The target was vacuolar protein-sorting-associated protein 25 from Fungi incertae sedis.

Target sequence: MSHIYQFPAIHEFPPFYTQQPNVDTWKKQRQLWCDLILAYYKAKKLYSLDITEAIAGKSDLFVNPTIKRSLPRETLQSLIDELVKTGNAEWDGPSQQRAWIYWRKPEEWAALISQWAFNTGQSNSICTLYEIAHGDTSTTEEFYELDETVIKKALYVLVKQGKAKIFTGTSDSDLGVKFF

Starting minibinder sequence: DEEEKQEIKNELFALFFEIAEDANSSEAELIEKLKTVVMERFDQSQVEKVIEILRKNGLKKISKELKKLVKKLA

Computed backbone of the complex, before any changes:
Amino acid sequence: MSHIYQFPAIHEFPPFYTQQPNVDTWKKQRQLWCDLILAYYKAKKLYSLDITEAIAGKSDLFVNPTIKRSLPRETLQSLIDELVKTGNAEWDGPSQQRAWIYWRKPEEWAALISQWAFNTGQSNSICTLYEIAHGDTSTTEEFYELDETVIKKALYVLVKQGKAKIFTGTSDSDLGVKFF
Amino acid sequence: DEEEKQEIKNELFALFFEIAEDANSSEAELIEKLKTVVMERFDQSQVEKVIEILRKNGLKKISKELKKLVKKLA
Repeated sequence: MSHIYQFPAIHEFPPFYTQQPNVDTWKKQRQLWCDLILAYYKAKKLYSLDITEAIAGKSDLFVNPTIKRSLPRETLQSLIDELVKTGNAEWDGPSQQRAWIYWRKPEEWAALISQWAFNTGQSNSICTLYEIAHGDTSTTEEFYELDETVIKKALYVLVKQGKAKIFTGTSDSDLGVKFF
Repeated sequence: DEEEKQEIKNELFALFFEIAEDANSSEAELIEKLKTVVMERFDQSQVEKVIEILRKNGLKKISKELKKLVKKLA
């Protein structure tokens, strides 16, 4: 039986979809939404959010047809801005149309990948992106089958820390990584 | 008046979101917790306004249950 994400009870409550006018109530509401976004994205293994698709109801997160409620675009953008402030999201360019959602931050993925490289004797060898995400030694790791763009972001964290070096091949999918 | 109704609505929804922070609560548990808190925080005349606010904001099940509770305790 596949794992089915179960929404918290608040997802079925109509006032949850209307930004509350009281500032303190909005802060609580906003936190509940941010937590829900991260939990939903983690459970579904999702990494990117397109604002237009989200408010159109491509998923059951921001549009709830049972109660005939949907989250307004501006409210959703405010939630993403809050996640950016906490390091749990990043806008993809200046237009506020698409965002990366980090239910685990790139720095945290970087630490897991670095530990895996140490534990499996990959120090001083060159690994491919494919070997990290899909290789035989990564099948039990949390980053197994992780989005390649998210893995790249994590690898650039390691490069900035002096723990890895990236070598580009003939295509983006041919990235080689040496761990130190 | 309208200001009083808005203040009751703001307090009601603040309590609601506070209770909802417990992600492990089922809808039934959330409803029961809200009923308890409403009866503790609001006097009888305010509870009548709470019942109407809940109904008007799409929370008809909770509104009906609270109305039944008030009648039962009368």

All structures and binding outcomes below were predicted computationally, and none was measured by experiment.

Once F13N/F17L/L30M was introduced, the binder was predicted to grip the target far more loosely than the starting design, the initial incumbent. In the binder's first helix, F13 had rested against target P15 and Q20, and F17 against target I10, F16, Q20, T25, Q29 and L32. Binder L30, in the second helix, had met target A9 and F13. The candidate had no reliable pose, and although losing two aromatic rings was a plausible cause, no single change could be blamed.

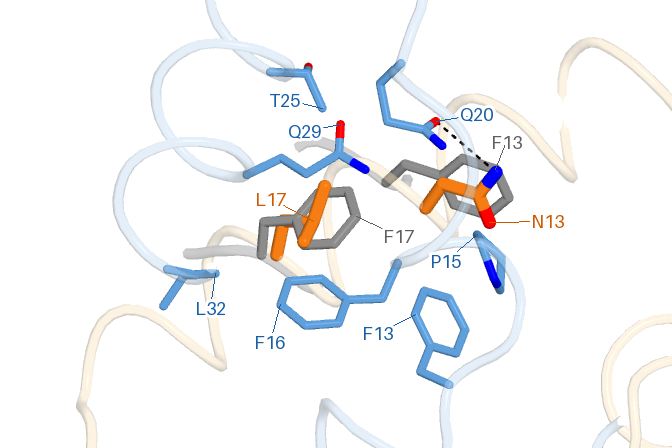
Binder changes F17L and F13N near target F13, P15, F16, Q20, T25, Q29 and L32, with old side chains in gray, new ones in orange and target residues in blue. Each close-up shows one of several predicted models, with close polar atoms joined by dashes; the discussion ignores those that don't recur across predictions.

With F17L alone, predicted affinity fell steeply. The leucine still reached target T25, Q29 and L32 and also met K28, but it lost I10, F16 and Q20. Binder F16 also parted from target I10, and binder I62 from target F13. Hydrophobicity by itself was apparently insufficient at a site that the broad, flat phenyl ring had spanned.

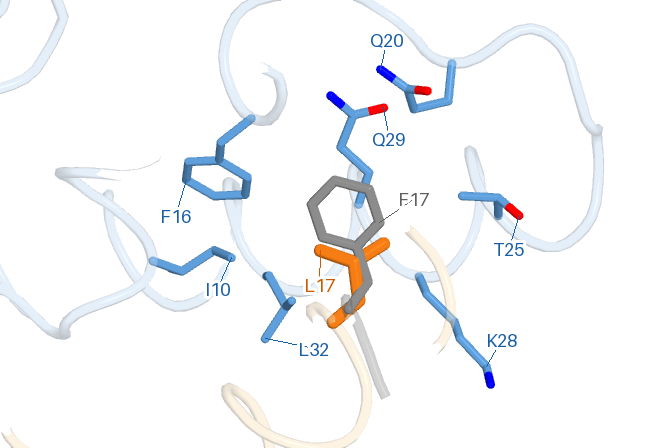
Binder F17L with target I10, F16, Q20, T25, K28, Q29 and L32.

The computed verdict on Q6H was essentially unchanged binding, and the incumbent stayed. Early in the first helix, the glutamine had only grazed target P21, and the histidine found no lasting partner. The position seemed peripheral, and an accompanying loss of contact between binder I62 and target F13 carried no evident cost.

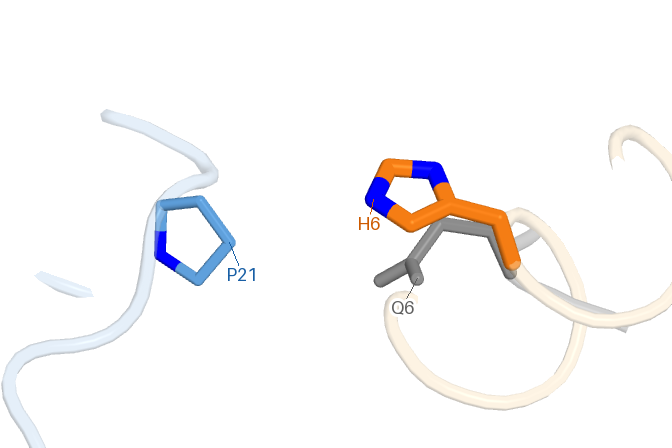
Binder Q6H beside target P21.

In the N10D variant, predicted recognition of the target was improved, and this candidate became the incumbent. The asparagine, in the first helix, had brushed target P21, N22 and T25, whereas the aspartate settled against N22 in a target loop. A carboxylate of nearly the same size may have suited this polar edge better, although no new hydrogen bond or salt bridge appeared to confirm that reading.

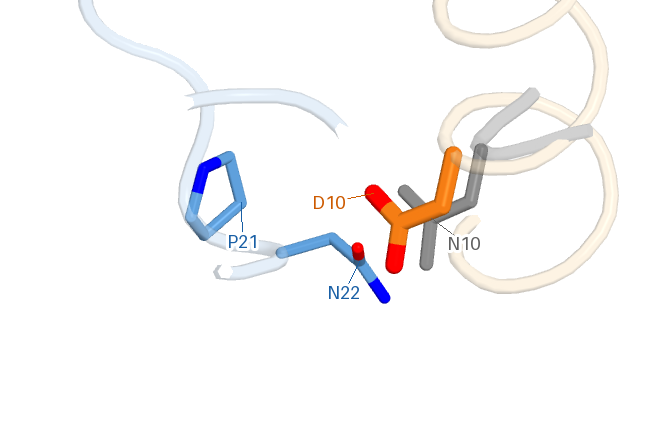
Binder N10D with target P21 and N22.

Once D10W/F17S/L59Q was made, the binder was expected to hold the target far more weakly than the incumbent did. No dependable pose emerged. A bulky indole had replaced the aspartate beside target N22, a small hydroxyl side chain had replaced the ring at position 17, and an amide had replaced the loop leucine that covered target F13, P14 and P15. Given the F17L result, the serine might have sufficed to cause the decline, but the changes were not separated.

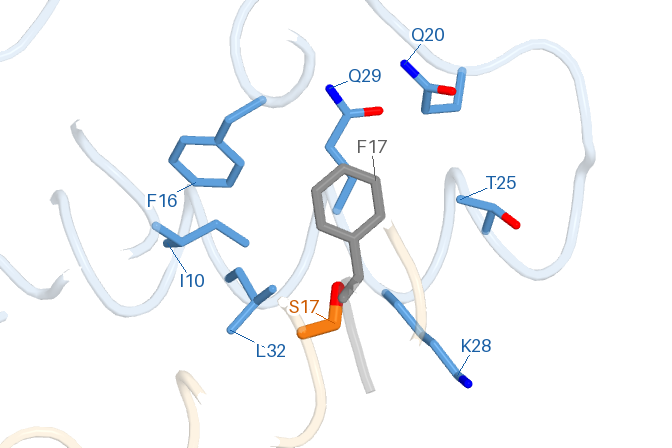
Binder F17S with target I10, F16, Q20, T25, K28, Q29 and L32.

In the case of F17W/S25N/L30F, predicted affinity dropped sharply, and again the binder could not be placed with confidence. Binder S25, in a loop, had lightly touched target A9, and binder L30 had lain against target F13. Tryptophan kept position 17 aromatic but may have been too large for the space between target I10, Q20 and L32. The added bulk at position 30 could also have contributed.

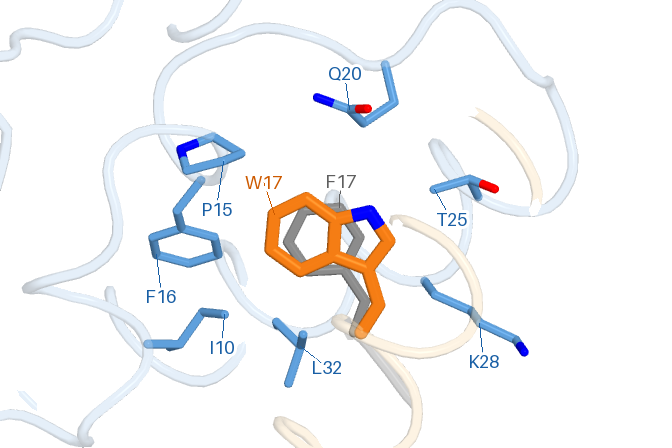
Binder F17W with target I10, P15, F16, Q20, T25, K28 and L32.

The predicted verdict on F13M was improved binding, so the change was carried forward alongside N10D. Methionine kept the ring's contacts with target P15 and Q20, and binder I31 gained one with target F13. Meanwhile binder F17 lost target L32, binder L59 lost target P14, and the salt bridge from binder E18 to target K28 disappeared. The contacts therefore did not readily explain the gain, though a flexible nonpolar chain may have fitted against the proline more comfortably.

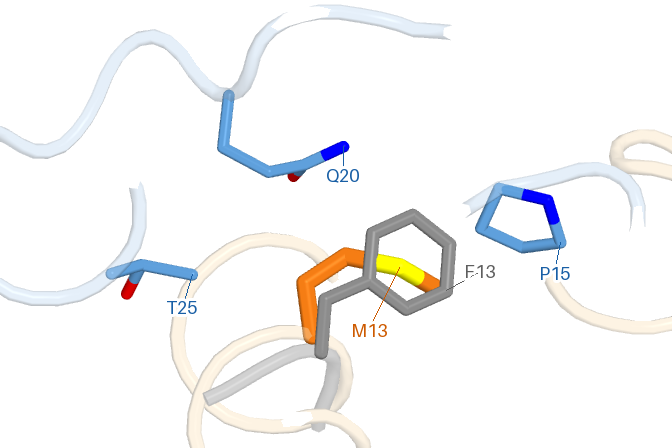
Binder F13M with target P15, Q20 and T25.

In the M13H/F16E/L59W variant, modelled recognition was far poorer than in the incumbent, and no pose was trustworthy. Histidine made position 13 more polar, glutamate put a charge where binder F16 had covered target I10 and F13, and tryptophan enlarged the loop residue beside target F13 and P15. Burying a carboxylate against nonpolar side chains is generally costly, but any of these changes could have done harm.

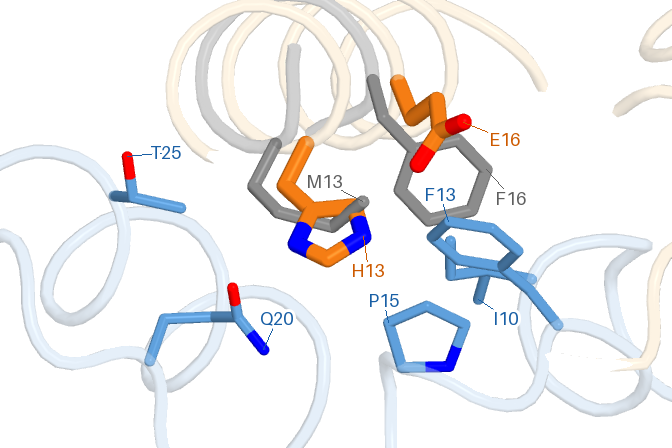
Binder M13H and F16E with target I10, F13, P15, Q20 and T25.

Once F16N was made by itself, the predicted grip was far looser than the incumbent's. The phenylalanine, in the first helix, had lain across target I10 and F13, and without it the binder had no convincing placement. A short amide presumably could neither cover this hydrophobic patch nor satisfy its own hydrogen bonding there.

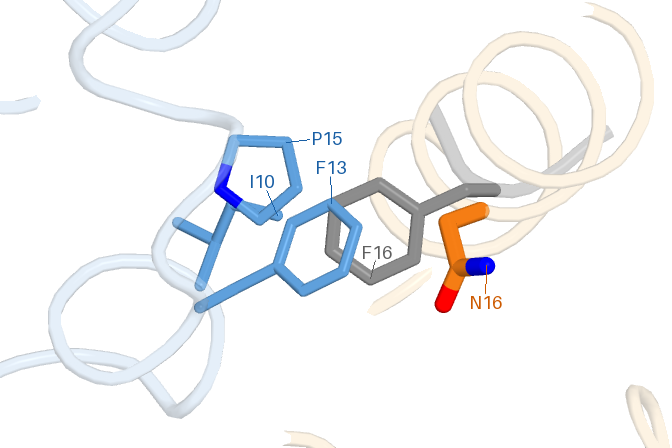
Binder F16N with target I10, F13 and P15.

With F16A, affinity was predicted to decrease, though less severely. Alanine kept contact with target F13 but no longer reached I10, and binder E27, L30 and I31 all drew away from target F13. Added contacts from binder F17 to target F13 and L32, and from binder D10 to target N22, did not compensate. Taken together, the substitutions suggested that position 16 needed both nonpolar character and size.

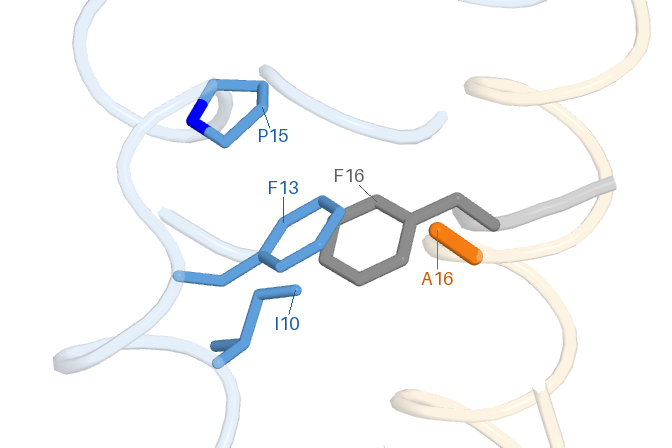
Binder F16A with target I10, F13 and P15.

The computed verdict on A20K was greatly reduced binding. Near the end of the first helix, the alanine's methyl group had sat against target I10, whereas lysine made no stable contact. The salt bridge between binder E18 and target K28 returned without rescuing the candidate. A long, charged side chain was probably ill suited to so close an approach to isoleucine.

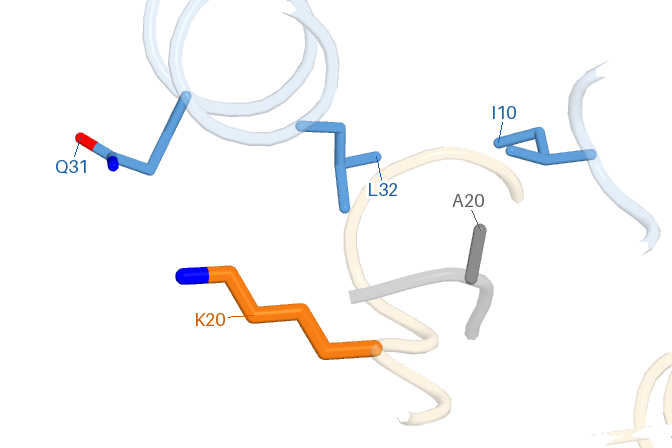
Binder A20K with target I10, Q31 and L32.

In the L12F/L15I/K71R variant, predicted recognition was poorer than in the incumbent. None of these residues, in the binder's first and fourth helices, engaged the target steadily before or after, and the only new contact joined binder E21 to target L32. The interface did not account for the decline, which may have arisen within the binder's own fold.

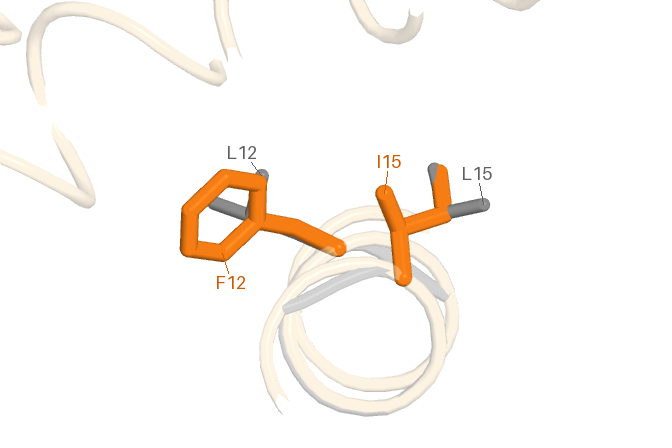
Binder L12F and L15I, with no target residue near enough to be drawn.

Once E27F/L34I/Q44I was introduced, the binder was predicted to hold the target less tightly than the incumbent did. In the second helix, the glutamate had lain against target F13, but the phenylalanine met target A9 and E12 instead. Positions 34 and 44 had no persistent target contact in either form. Binder F17 regained target L32 and binder L59 regained P14, while binder F16 lost target I10 and binder I31 lost target F13. Weaker coverage of that hydrophobic patch may have outweighed the gains.

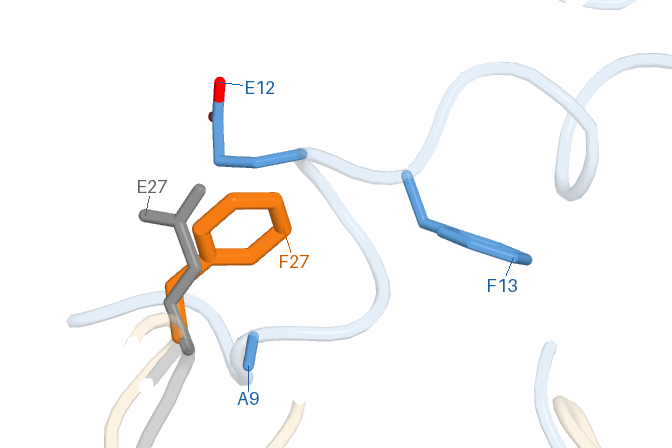
Binder E27F with target A9, E12 and F13.

In the case of A14S/L59A/I62Q, predicted affinity increased, and all three changes passed into the incumbent. In the first helix, A14 had only skimmed target T25, whereas serine rested against it and hydrogen-bonded to target K28. Alanine at loop position 59 preserved the leucine's contacts with target F13 and P15, and Q62 in the fourth helix reached target F13, which the isoleucine had not steadily done in the previous incumbent.

Binder D10 also gained contact with target N22 and a backbone hydrogen bond with target T25. Target F13 exchanged binder E27, L30 and I31 for binder M13. The smaller loop residue may have let the binder reseat itself, but no individual change could be credited.

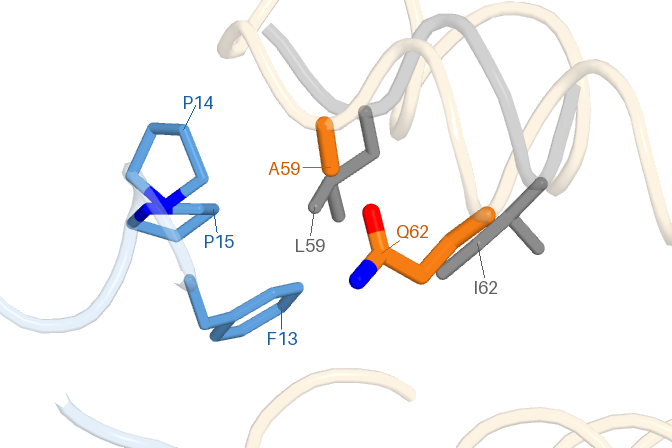
Binder L59A and I62Q with target F13, P14 and P15.

The predicted verdict on E27F alone was much weaker binding. The glutamate now only grazed target A9 and E12, and the ring did no more than brush A9. Binder D10 lost its backbone hydrogen bond with target T25, and binder A59 lost target P15. The ring thus seemed to disturb the binder's seating without finding a useful surface of its own.

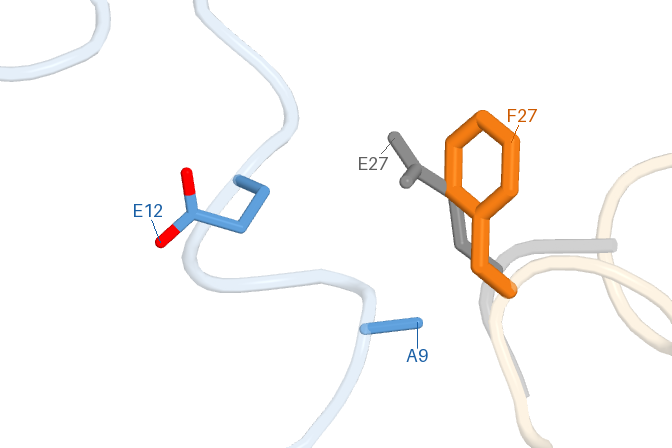
Binder E27F with target A9 and E12.

In the S14M variant, predicted recognition was about equal to that of the incumbent, which was retained. Methionine gave up the serine's contact with target T25 and its hydrogen bond to K28, lying instead along target D24 and K28. The salt bridge to that lysine passed from binder E18 to binder E21. The serine's hydrogen bond was apparently replaceable, which cautioned against attributing the earlier gain to it alone.

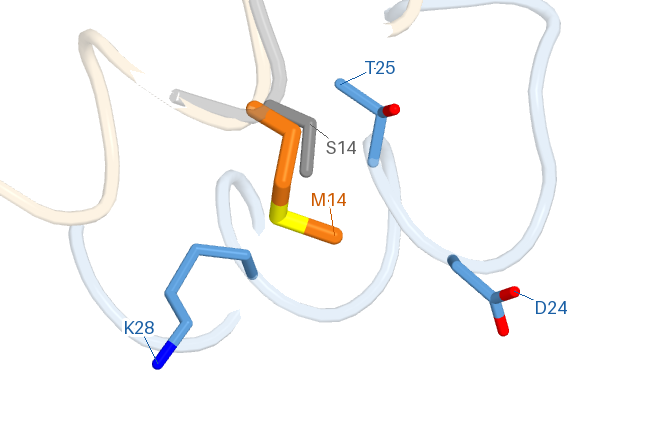
Binder S14M with target D24, T25 and K28.

Once F17I was made, the modelled grip was far looser than the incumbent's, with no credible pose. The phenylalanine had been spanning target I10, F13, F16, Q20, T25, Q29 and L32. Isoleucine, shorter and branched close to the backbone, probably could not fill that space. As with leucine, an aliphatic side chain did not stand in for the ring.

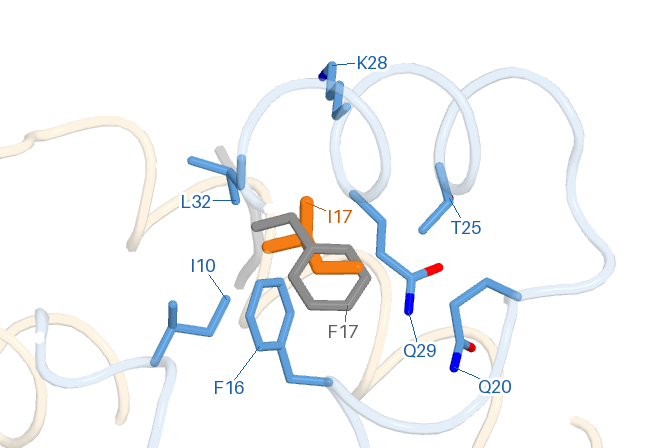
Binder F17I with target I10, F16, Q20, T25, K28, Q29 and L32.

With N24A/E27F/L69A, predicted affinity decreased greatly. Neither loop position 24 nor position 69 in the fourth helix had a steady target partner before or after, and binder F27 again only brushed target A9. Binder A20 gained target L32, and binder S25 formed a hydrogen bond between its backbone and that of target A9. However, binder D10 and S14 lost their respective hydrogen bond and contact with target T25, and binder F16 lost target I10. The result resembled E27F alone, so the alanines offered no evident rescue.

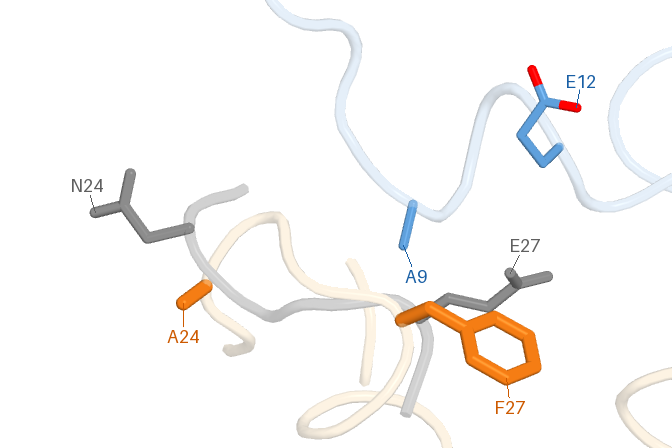
Binder E27F and N24A with target A9 and E12.

The best design overall was therefore N10D/F13M/A14S/L59A/I62Q, which had a confidently modelled interface and was predicted to bind far better than the starting design.

Final sequence: DEEEKQEIKDELMSLFFEIAEDANSSEAELIEKLKTVVMERFDQSQVEKVIEILRKNGAKKQSKELKKLVKKLA

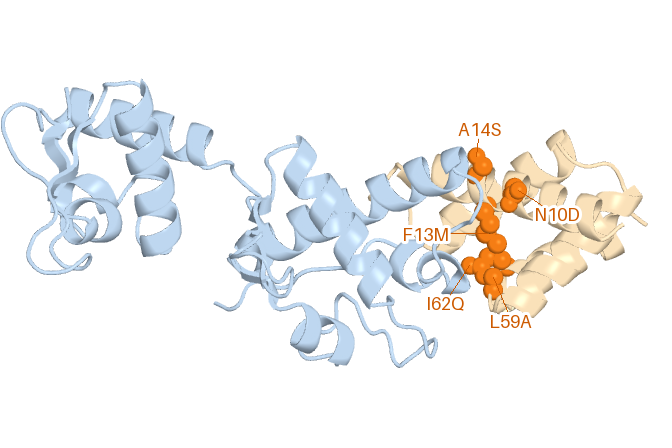
The whole final complex, with the target in pale blue, the binder in pale orange and side chains that differ from the start as orange spheres.

The predictions favored a binder whose first helix presented a closely fitted nonpolar face. Phenylalanine at binder position 17 was central, reaching from target I10 and F16 to T25 and L32, and every candidate that replaced it fared far worse. Position 16 favored a large hydrophobic side chain over target I10 and F13, and position 20 favored a small alanine over lysine beside I10. Methionine was preferred to phenylalanine at position 13, against target P15 and Q20. In the final model, binder M13, L54, A59 and Q62 helped enclose target F13, and binder L30 met target A9.

At the polar margin, the predictions favored aspartate at binder position 10, beside target N22 and T25, and accepted either serine or methionine at position 14, near target K28. Binder E18 paired with that lysine, although its salt bridge did not track the outcomes, and binder N57 made a backbone hydrogen bond with target R69. The changes to avoid, on these predictions, were smaller or polar residues at position 16, any of the tested replacements at 17, lysine at 20 and phenylalanine at 27. Changes away from the interface could not be assumed harmless either.